The target here was a DUF3806 domain-containing protein from Micrococcales, and its binding site posed a mixed problem. Greasy side chains (Phe113, Val128, Leu133, Val136, Trp138, Met139) offered somewhere to bury nonpolar surface. Around them sat charged residues, among them Glu33, Glu34, Asp111, Asp116 and Arg131, along with backbone groups that could still form hydrogen bonds. A binder had to cover the grease without mishandling the polar parts.

Every structure and every outcome below was computed, not measured, so whether any of these designs really binds is unknown.

Target sequence: MGILQRWRRRDDDGDHGEVAGRPVDDADLEHVEEVAARPLTGEEEARLESYRLRYAKHDIDPADLASIARAWSAALGRDDEAEAAEVVTVVATAVGDHLVGTGYRWVVSTDPFGTDLAVEPPRRGVPVVVRTLVAVRWMQREQGWIENVVGHLARAARR

The starting design was a 65-residue minibinder with three helices. Leu19, Val22 and Ile34 met the target's Phe113, Phe28 met Val128 and Leu133, and Leu59 and Ile62 anchored the third helix.

Starting binder: MKYTKEEILEIFKERKKELDKVEKPGDFSKGYAIKELLEAAEKAEKADDEKKLRGIAHLMEIIEQ

Each mutant was compared with the parent, the best design up to that point.

### Proline in place of Lys24

In silico, this mutant's affinity improved over the parent's, and it became the new parent. Lys24, in the loop after helix 1, had only skimmed the target's Glu33, and Pro24 made no steady contact either. The pose shifted, though. Pro25 now packed against the target's Val35 and Leu37 against Val136, while Lys30 lost Asp116 and Ile34 lost Phe113. The new nonpolar contacts may have outweighed the lost ones, but the contacts alone don't settle it.

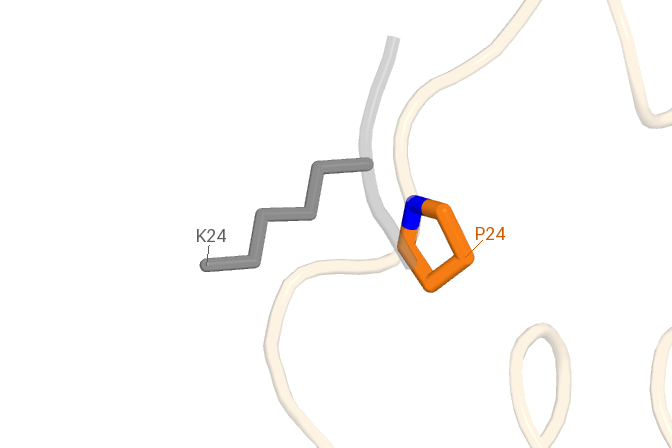
Proline (orange) in place of Lys24 (gray); target residues would be blue, but none lies close enough to be drawn. The close-ups each come from a single predicted structure, whose polar contacts are dashed; a bond that most other predictions lack is treated as absent in the text.

### Tyrosine in place of Lys35

Following this change, the binder was predicted to bind the target less tightly, so the parent stayed. Lys35, on helix 2, had touched nothing steadily. Tyr35 reached the target's Leu4 and Trp7, but the pose moved and Leu37 lost Val136. The new aromatic contacts probably didn't repay that disturbance.

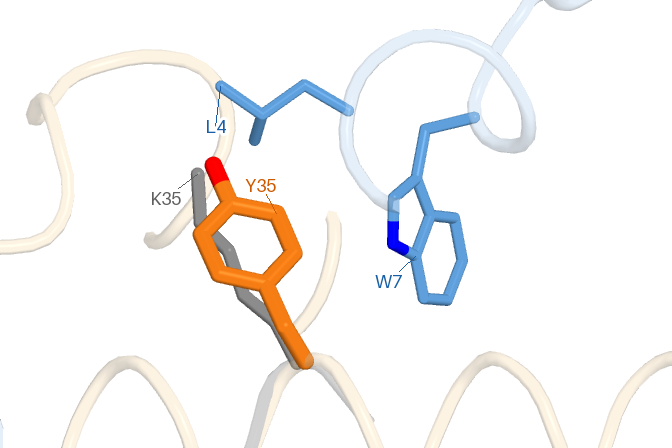
Tyrosine in place of Lys35, with the target's Leu4 and Trp7.

### Proline in place of Glu64

The change was predicted to hurt binding, and it was dropped. Glu64, near the end of helix 3, had made only slight contact with the target's Phe113. Pro64 packed against Asp116 and Arg131, and elsewhere Glu7 gained a salt bridge with Arg8 while Phe12 reached Leu4 and Trp7. Against those gains, Ile62 lost its backbone hydrogen bond to Arg131. Proline fits poorly within a helix, which may be why.

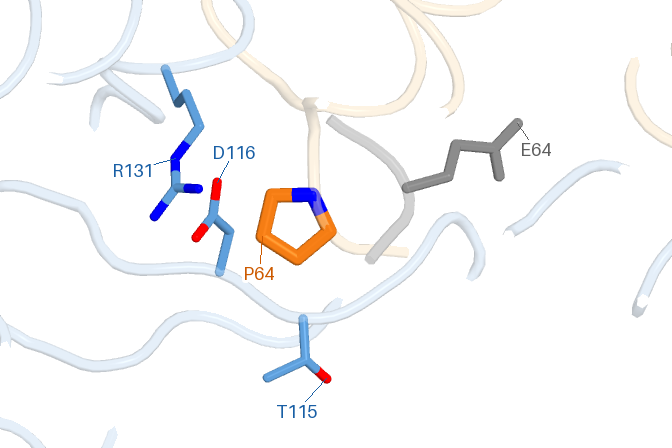
Proline in place of Glu64, with the target's Thr115, Asp116 and Arg131.

### Methionine in place of Ser29, lysine in place of Ala33

As for this pair, the binder ended up binding far worse by prediction, and the parent was kept. Ser29 had sat loosely near the target's Asp111, Val129 and Thr132, and Ala33 had packed on Thr132. The mutant's predicted pose was too uncertain to read new contacts from. Two larger side chains, one of them charged, may not have fitted here, but the pair can't be separated.

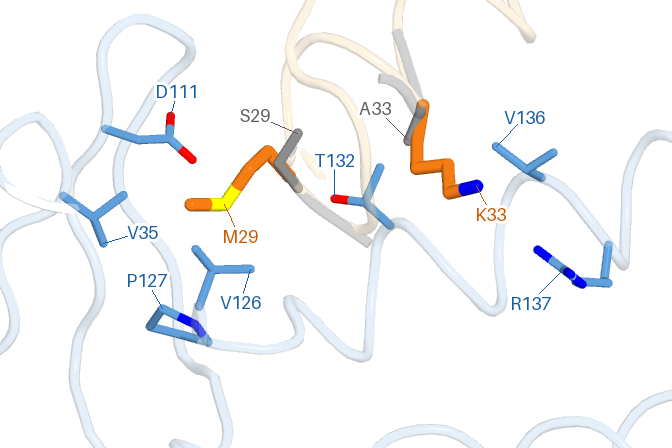
Methionine in place of Ser29 and lysine in place of Ala33, near the target's Asp111, Thr132 and Val136.

### Methionine in place of Ala40, leucine in place of Lys52

In silico, the double mutant's affinity declined relative to the parent's, which remained in place. Both positions faced the target's Met139. Met40 kept that contact and added Gln140, while Leu52 held Met139 only weakly where Lys52 had packed on it. That weaker contact may have contributed, though either change could be responsible.

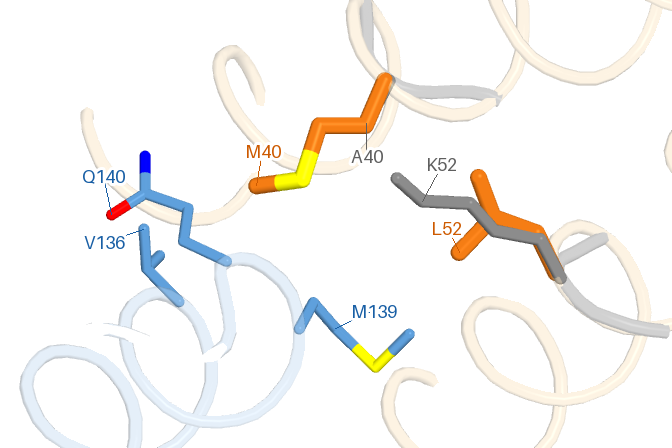
Methionine in place of Ala40 and leucine in place of Lys52, with the target's Val136, Met139 and Gln140.

### Valine in place of Ala33, tyrosine in place of His58

Following these changes, the binder was predicted to bind the target much less tightly, and neither was carried forward. Ala33 had packed on the target's Thr132, and His58, on helix 3, had hydrogen-bonded to Glu81. Again the model gave no trustworthy pose. Both replacements were bulkier, so crowding is a possible reason, at one position or both.

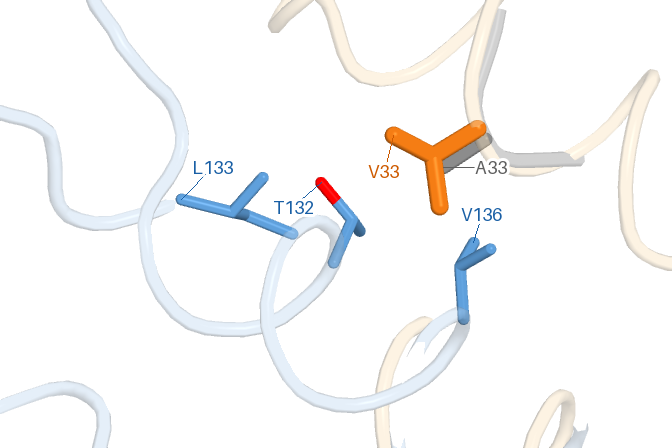
Valine in place of Ala33, near the target's Thr132, Leu133 and Val136.

### Arginine in place of Leu37, valine in place of Ile62

This pair was predicted to hurt binding badly, and the parent stood. Leu37 had packed on the target's Val136 and Met139. Ile62 had packed on Ala84 and Ala85, with its backbone hydrogen-bonded to Arg131. The mutant's pose could not be trusted. A charged arginine is a poor match for a greasy pocket, which may explain much of the loss, but valine's share is unknown.

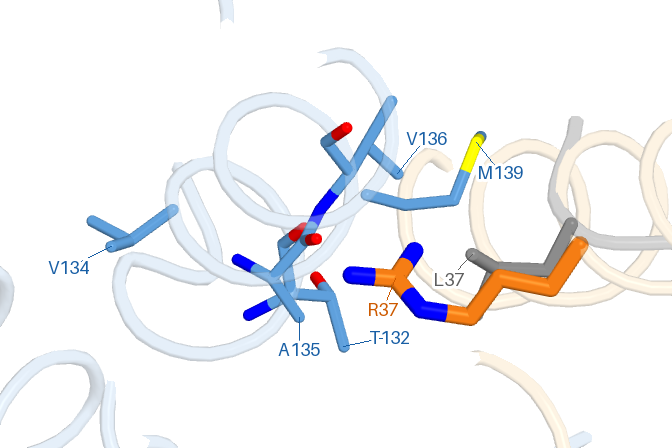
Arginine in place of Leu37, near the target's Ala135, Val136 and Met139.

### Phenylalanine in place of Leu37

As for this change, the binder ended up binding about as well as before, by prediction, so the parent was retained. Phe37 kept Val136 and Met139 and added the target's Ala135. Lys30 packed on Asp116, Ile34 on Phe113, and Lys52 hydrogen-bonded to the backbone of Met139, while Ile63 lost Thr132. One nonpolar side chain had replaced another, which fits the small effect.

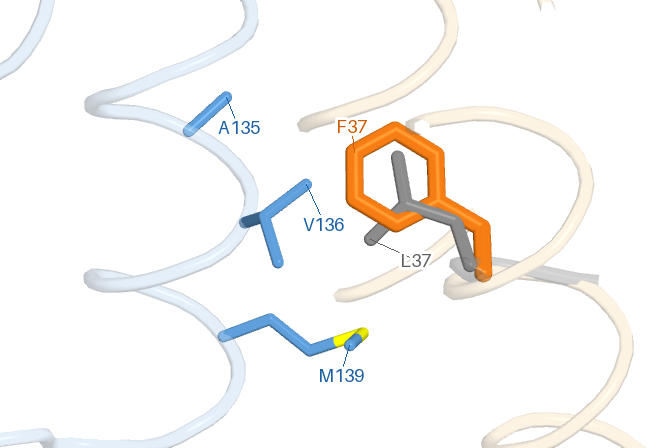
Phenylalanine in place of Leu37, with the target's Ala135, Val136 and Met139.

### Glutamate in place of Ser29, leucine in place of Ile62

In silico, this mutant's affinity fell below the parent's, and the changes were set aside. Glu29 packed on the target's Val128 and Val129 and hydrogen-bonded to the backbone of Val129. Leu62 held Ala85, Val88 and Arg131 and kept the backbone hydrogen bond to Arg131. But the pose shifted: Phe28 left Val128 for Glu34, Val35 and Asp111, and lost its backbone pairing with Val129. Moving that aromatic from a greasy patch toward acidic residues was a likely cost.

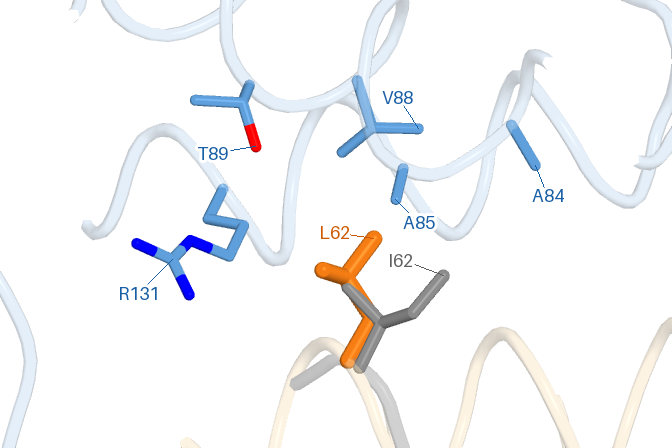
Leucine in place of Ile62, with the target's Ala84, Ala85, Val88 and Arg131.

### Asparagine in place of Gly31

Following this change, the binder was predicted to bind the target far less tightly, and glycine stayed. Gly31, on helix 2, had lain beside the target's Asp111 and Phe113 with little real contact. No reliable pose came back. This was a single change, so the loss belongs to it; the site may simply have had no room for a side chain.

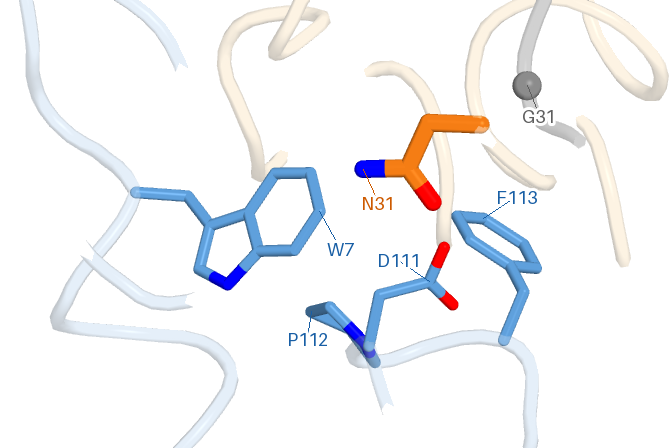
Asparagine in place of Gly31, near the target's Asp111, Pro112 and Phe113.

### Asparagine in place of Asp20, isoleucine in place of Asp27, tyrosine in place of Phe28

Together these changes were predicted to help binding, and all three were carried forward. Tyr28 kept everything Phe28 had: packing on the target's Val128, Leu133, Val149 and Leu153, and the backbone pairing with Val129. Positions 20 and 27 made no steady contact before or after. Arg15 did come near the target's Arg10, a like charge. Removing two negative charges from a binder facing several acidic residues may have helped, but the contacts don't show which change mattered.

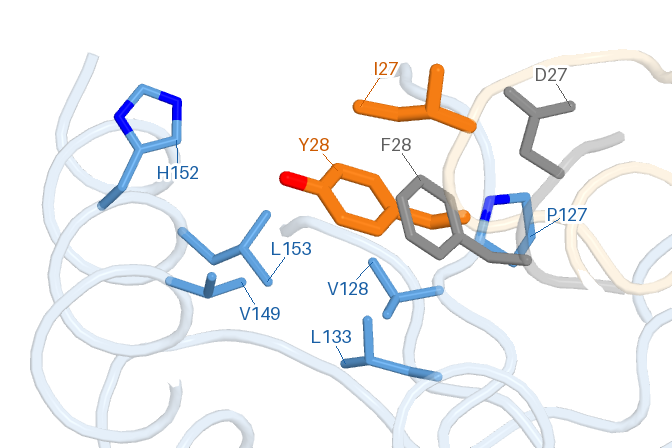
Tyrosine in place of Phe28 and isoleucine in place of Asp27, with the target's Val128, Leu133, Val149 and Leu153.

### Leucine in place of Phe12, aspartate in place of Glu36

As for this pair, the binder ended up binding far worse in the model, and the parent was unchanged. Phe12, on helix 1, had packed on the target's Trp7. Leu12 lost that contact, and neighboring Ile11 lost it too. Asp36 still packed on Val136, as Glu36 had. Losing the aromatic contact with Trp7 is a plausible reason, though the shorter acid can't be cleared.

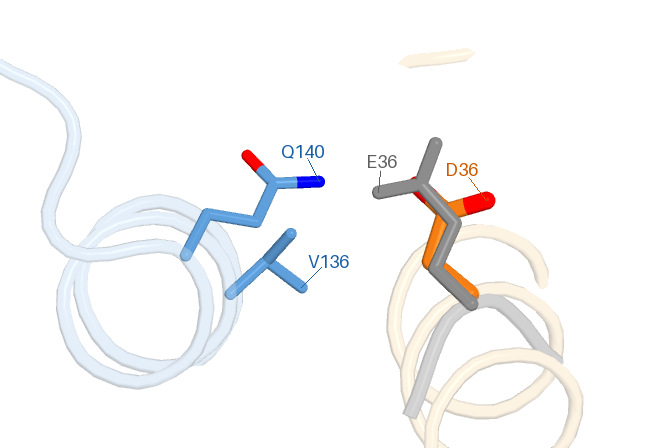
Aspartate in place of Glu36, with the target's Val136 and Gln140.

### Tyrosine in place of Lys30, asparagine in place of His58

In silico, the double mutant's affinity improved over the parent's, and it became the new parent. Lys30 had packed on the target's Gly114 and Thr132. Tyr30 covered Phe113, Gly114, Thr115, Asp116, Val129 and Thr132, with a backbone hydrogen bond to Asp111. Asn58 gave up His58's hydrogen bond to Glu81. Elsewhere, Arg15 hydrogen-bonded to the backbone of Phe113, Glu18 packed on Phe113, and Gly31's backbone bonded to Asp111. The broad aromatic surface of Tyr30 probably contributed, though the two changes were not tested apart.

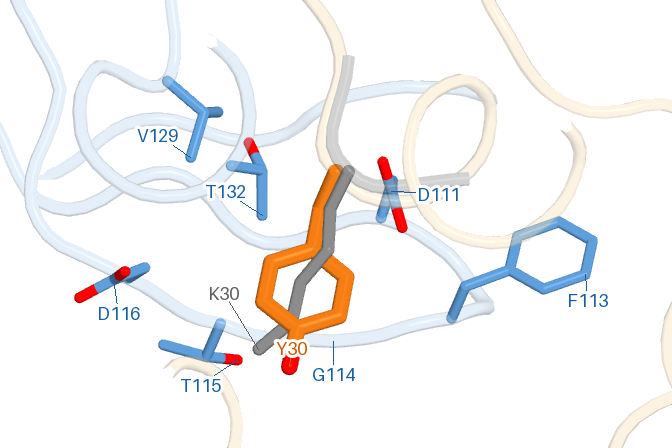
Tyrosine in place of Lys30, with the target's Asp111, Phe113, Thr115, Asp116 and Thr132.

### Histidine in place of Ile56, valine in place of Glu61

Following these changes, the binder was predicted to bind the target far less tightly, and both were dropped. His56 still packed on the target's Met139, as Ile56 had, while Val61 lost Glu61's contact with Ile3. The pose shifted, Leu37 lost Val136, and Lys52 lost both its packing and its hydrogen bond at Met139. A more polar side chain against Met139 may have been part of the trouble.

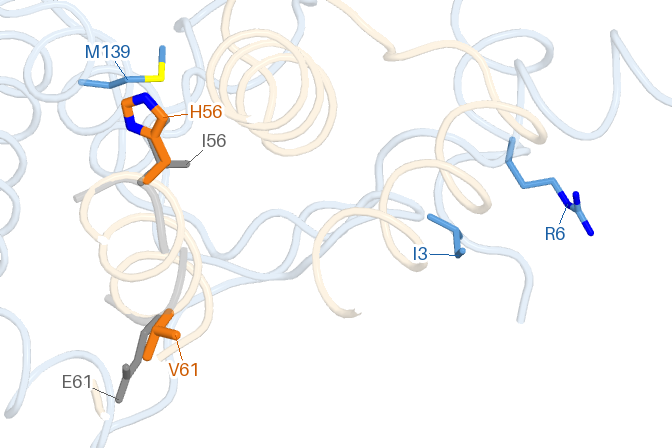
Histidine in place of Ile56 and valine in place of Glu61, with the target's Ile3, Arg6 and Met139.

### Lysine in place of Glu18, glycine in place of Ala40

The pair was predicted to help binding, and both changes were kept in a new parent. Glu18, on helix 1, had paired with the target's Arg10 and packed on Phe113. Lys18 gave up the salt bridge, kept Phe113, and hydrogen-bonded to the backbone of Pro112. Gly40 touched Met139 only lightly, where Ala40 had packed on it. Ile34 regained Phe113. The new contacts around Phe113 may have made up for the losses, but the credit can't be divided.

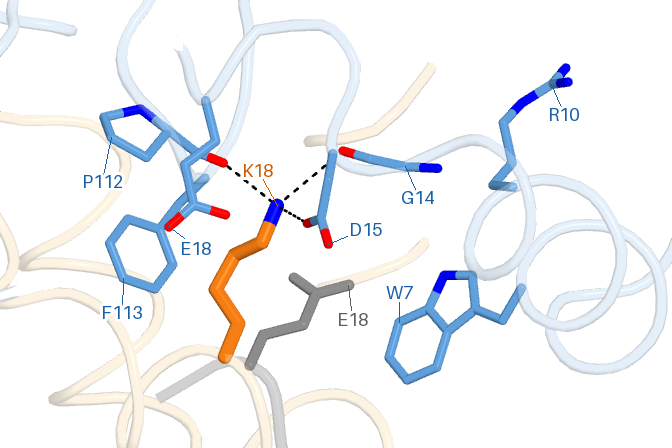
Lysine in place of Glu18, with the target's Arg10, Pro112 and Phe113.

### Alanine in place of Lys52, asparagine in place of Gln65

As for this pair, the binder ended up binding about as well as before, by prediction, so the parent held. Ala52 lost Lys52's packing on the target's Met139 and its hydrogen bond to that residue's backbone. Asn65, at the chain's end, gained a backbone hydrogen bond to Arg47. The pose shifted, and Lys18 now packed on Pro112. Gains and losses may have roughly cancelled.

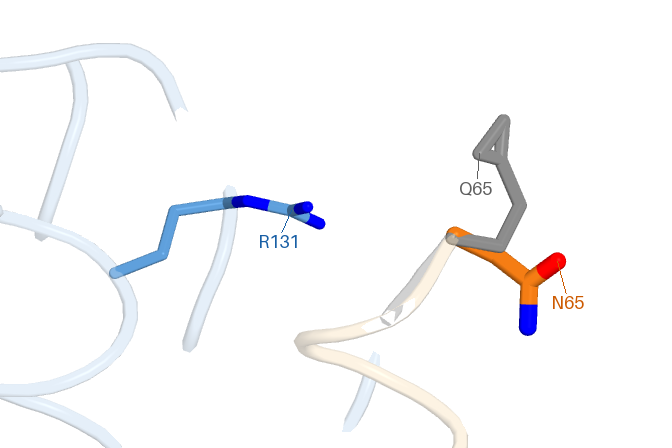
Asparagine in place of Gln65, with the target's Arg131.

### The best design, and what this target wants

The overall best was the mutant with Lys18 and Gly40, which also carried Asn20, Pro24, Ile27, Tyr28, Tyr30 and Asn58. It was predicted to bind far better than the starting design.

Final binder: MKYTKEEILEIFKERKKKLNKVEPPGIYSYGYAIKELLEGAEKAEKADDEKKLRGIANLMEIIEQ

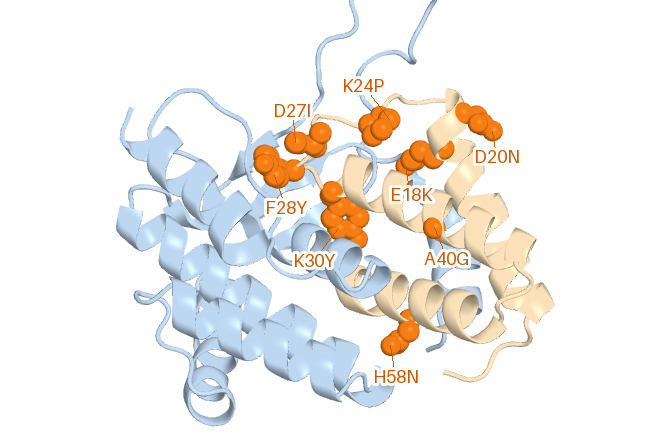
The whole final complex, target in pale blue and binder in pale orange, with side chains that differ from the start as orange spheres.

The predictions favored nonpolar cover over the target's Phe113, supplied by Leu19, Val22, Pro24, Pro25 and Ile34. Beside it, a broad aromatic at position 30 looked well suited, and so did an aromatic at 28, set against Val128, Leu133, Val149 and Leu153. Lysine at 18 appeared to suit the edge of this patch.

Position 37 called for a nonpolar side chain facing Val136 and Met139: leucine and phenylalanine did about equally well, while arginine appeared only in a much weaker pair. On helix 3, Ile56, Leu59 and Ile62 carried the contact, and every mutant that altered Ile56 or Ile62 fared worse, though always with a second change.

The clearest warning was to leave Gly31 alone. Ala33 is probably best kept small, since both larger replacements came with large losses, again in pairs. Proline at 64 and tyrosine at 35 were each unfavorable on their own. Positions 40, 52 and 58 seemed more forgiving, but only some replacements were tolerated, and none was tested by itself.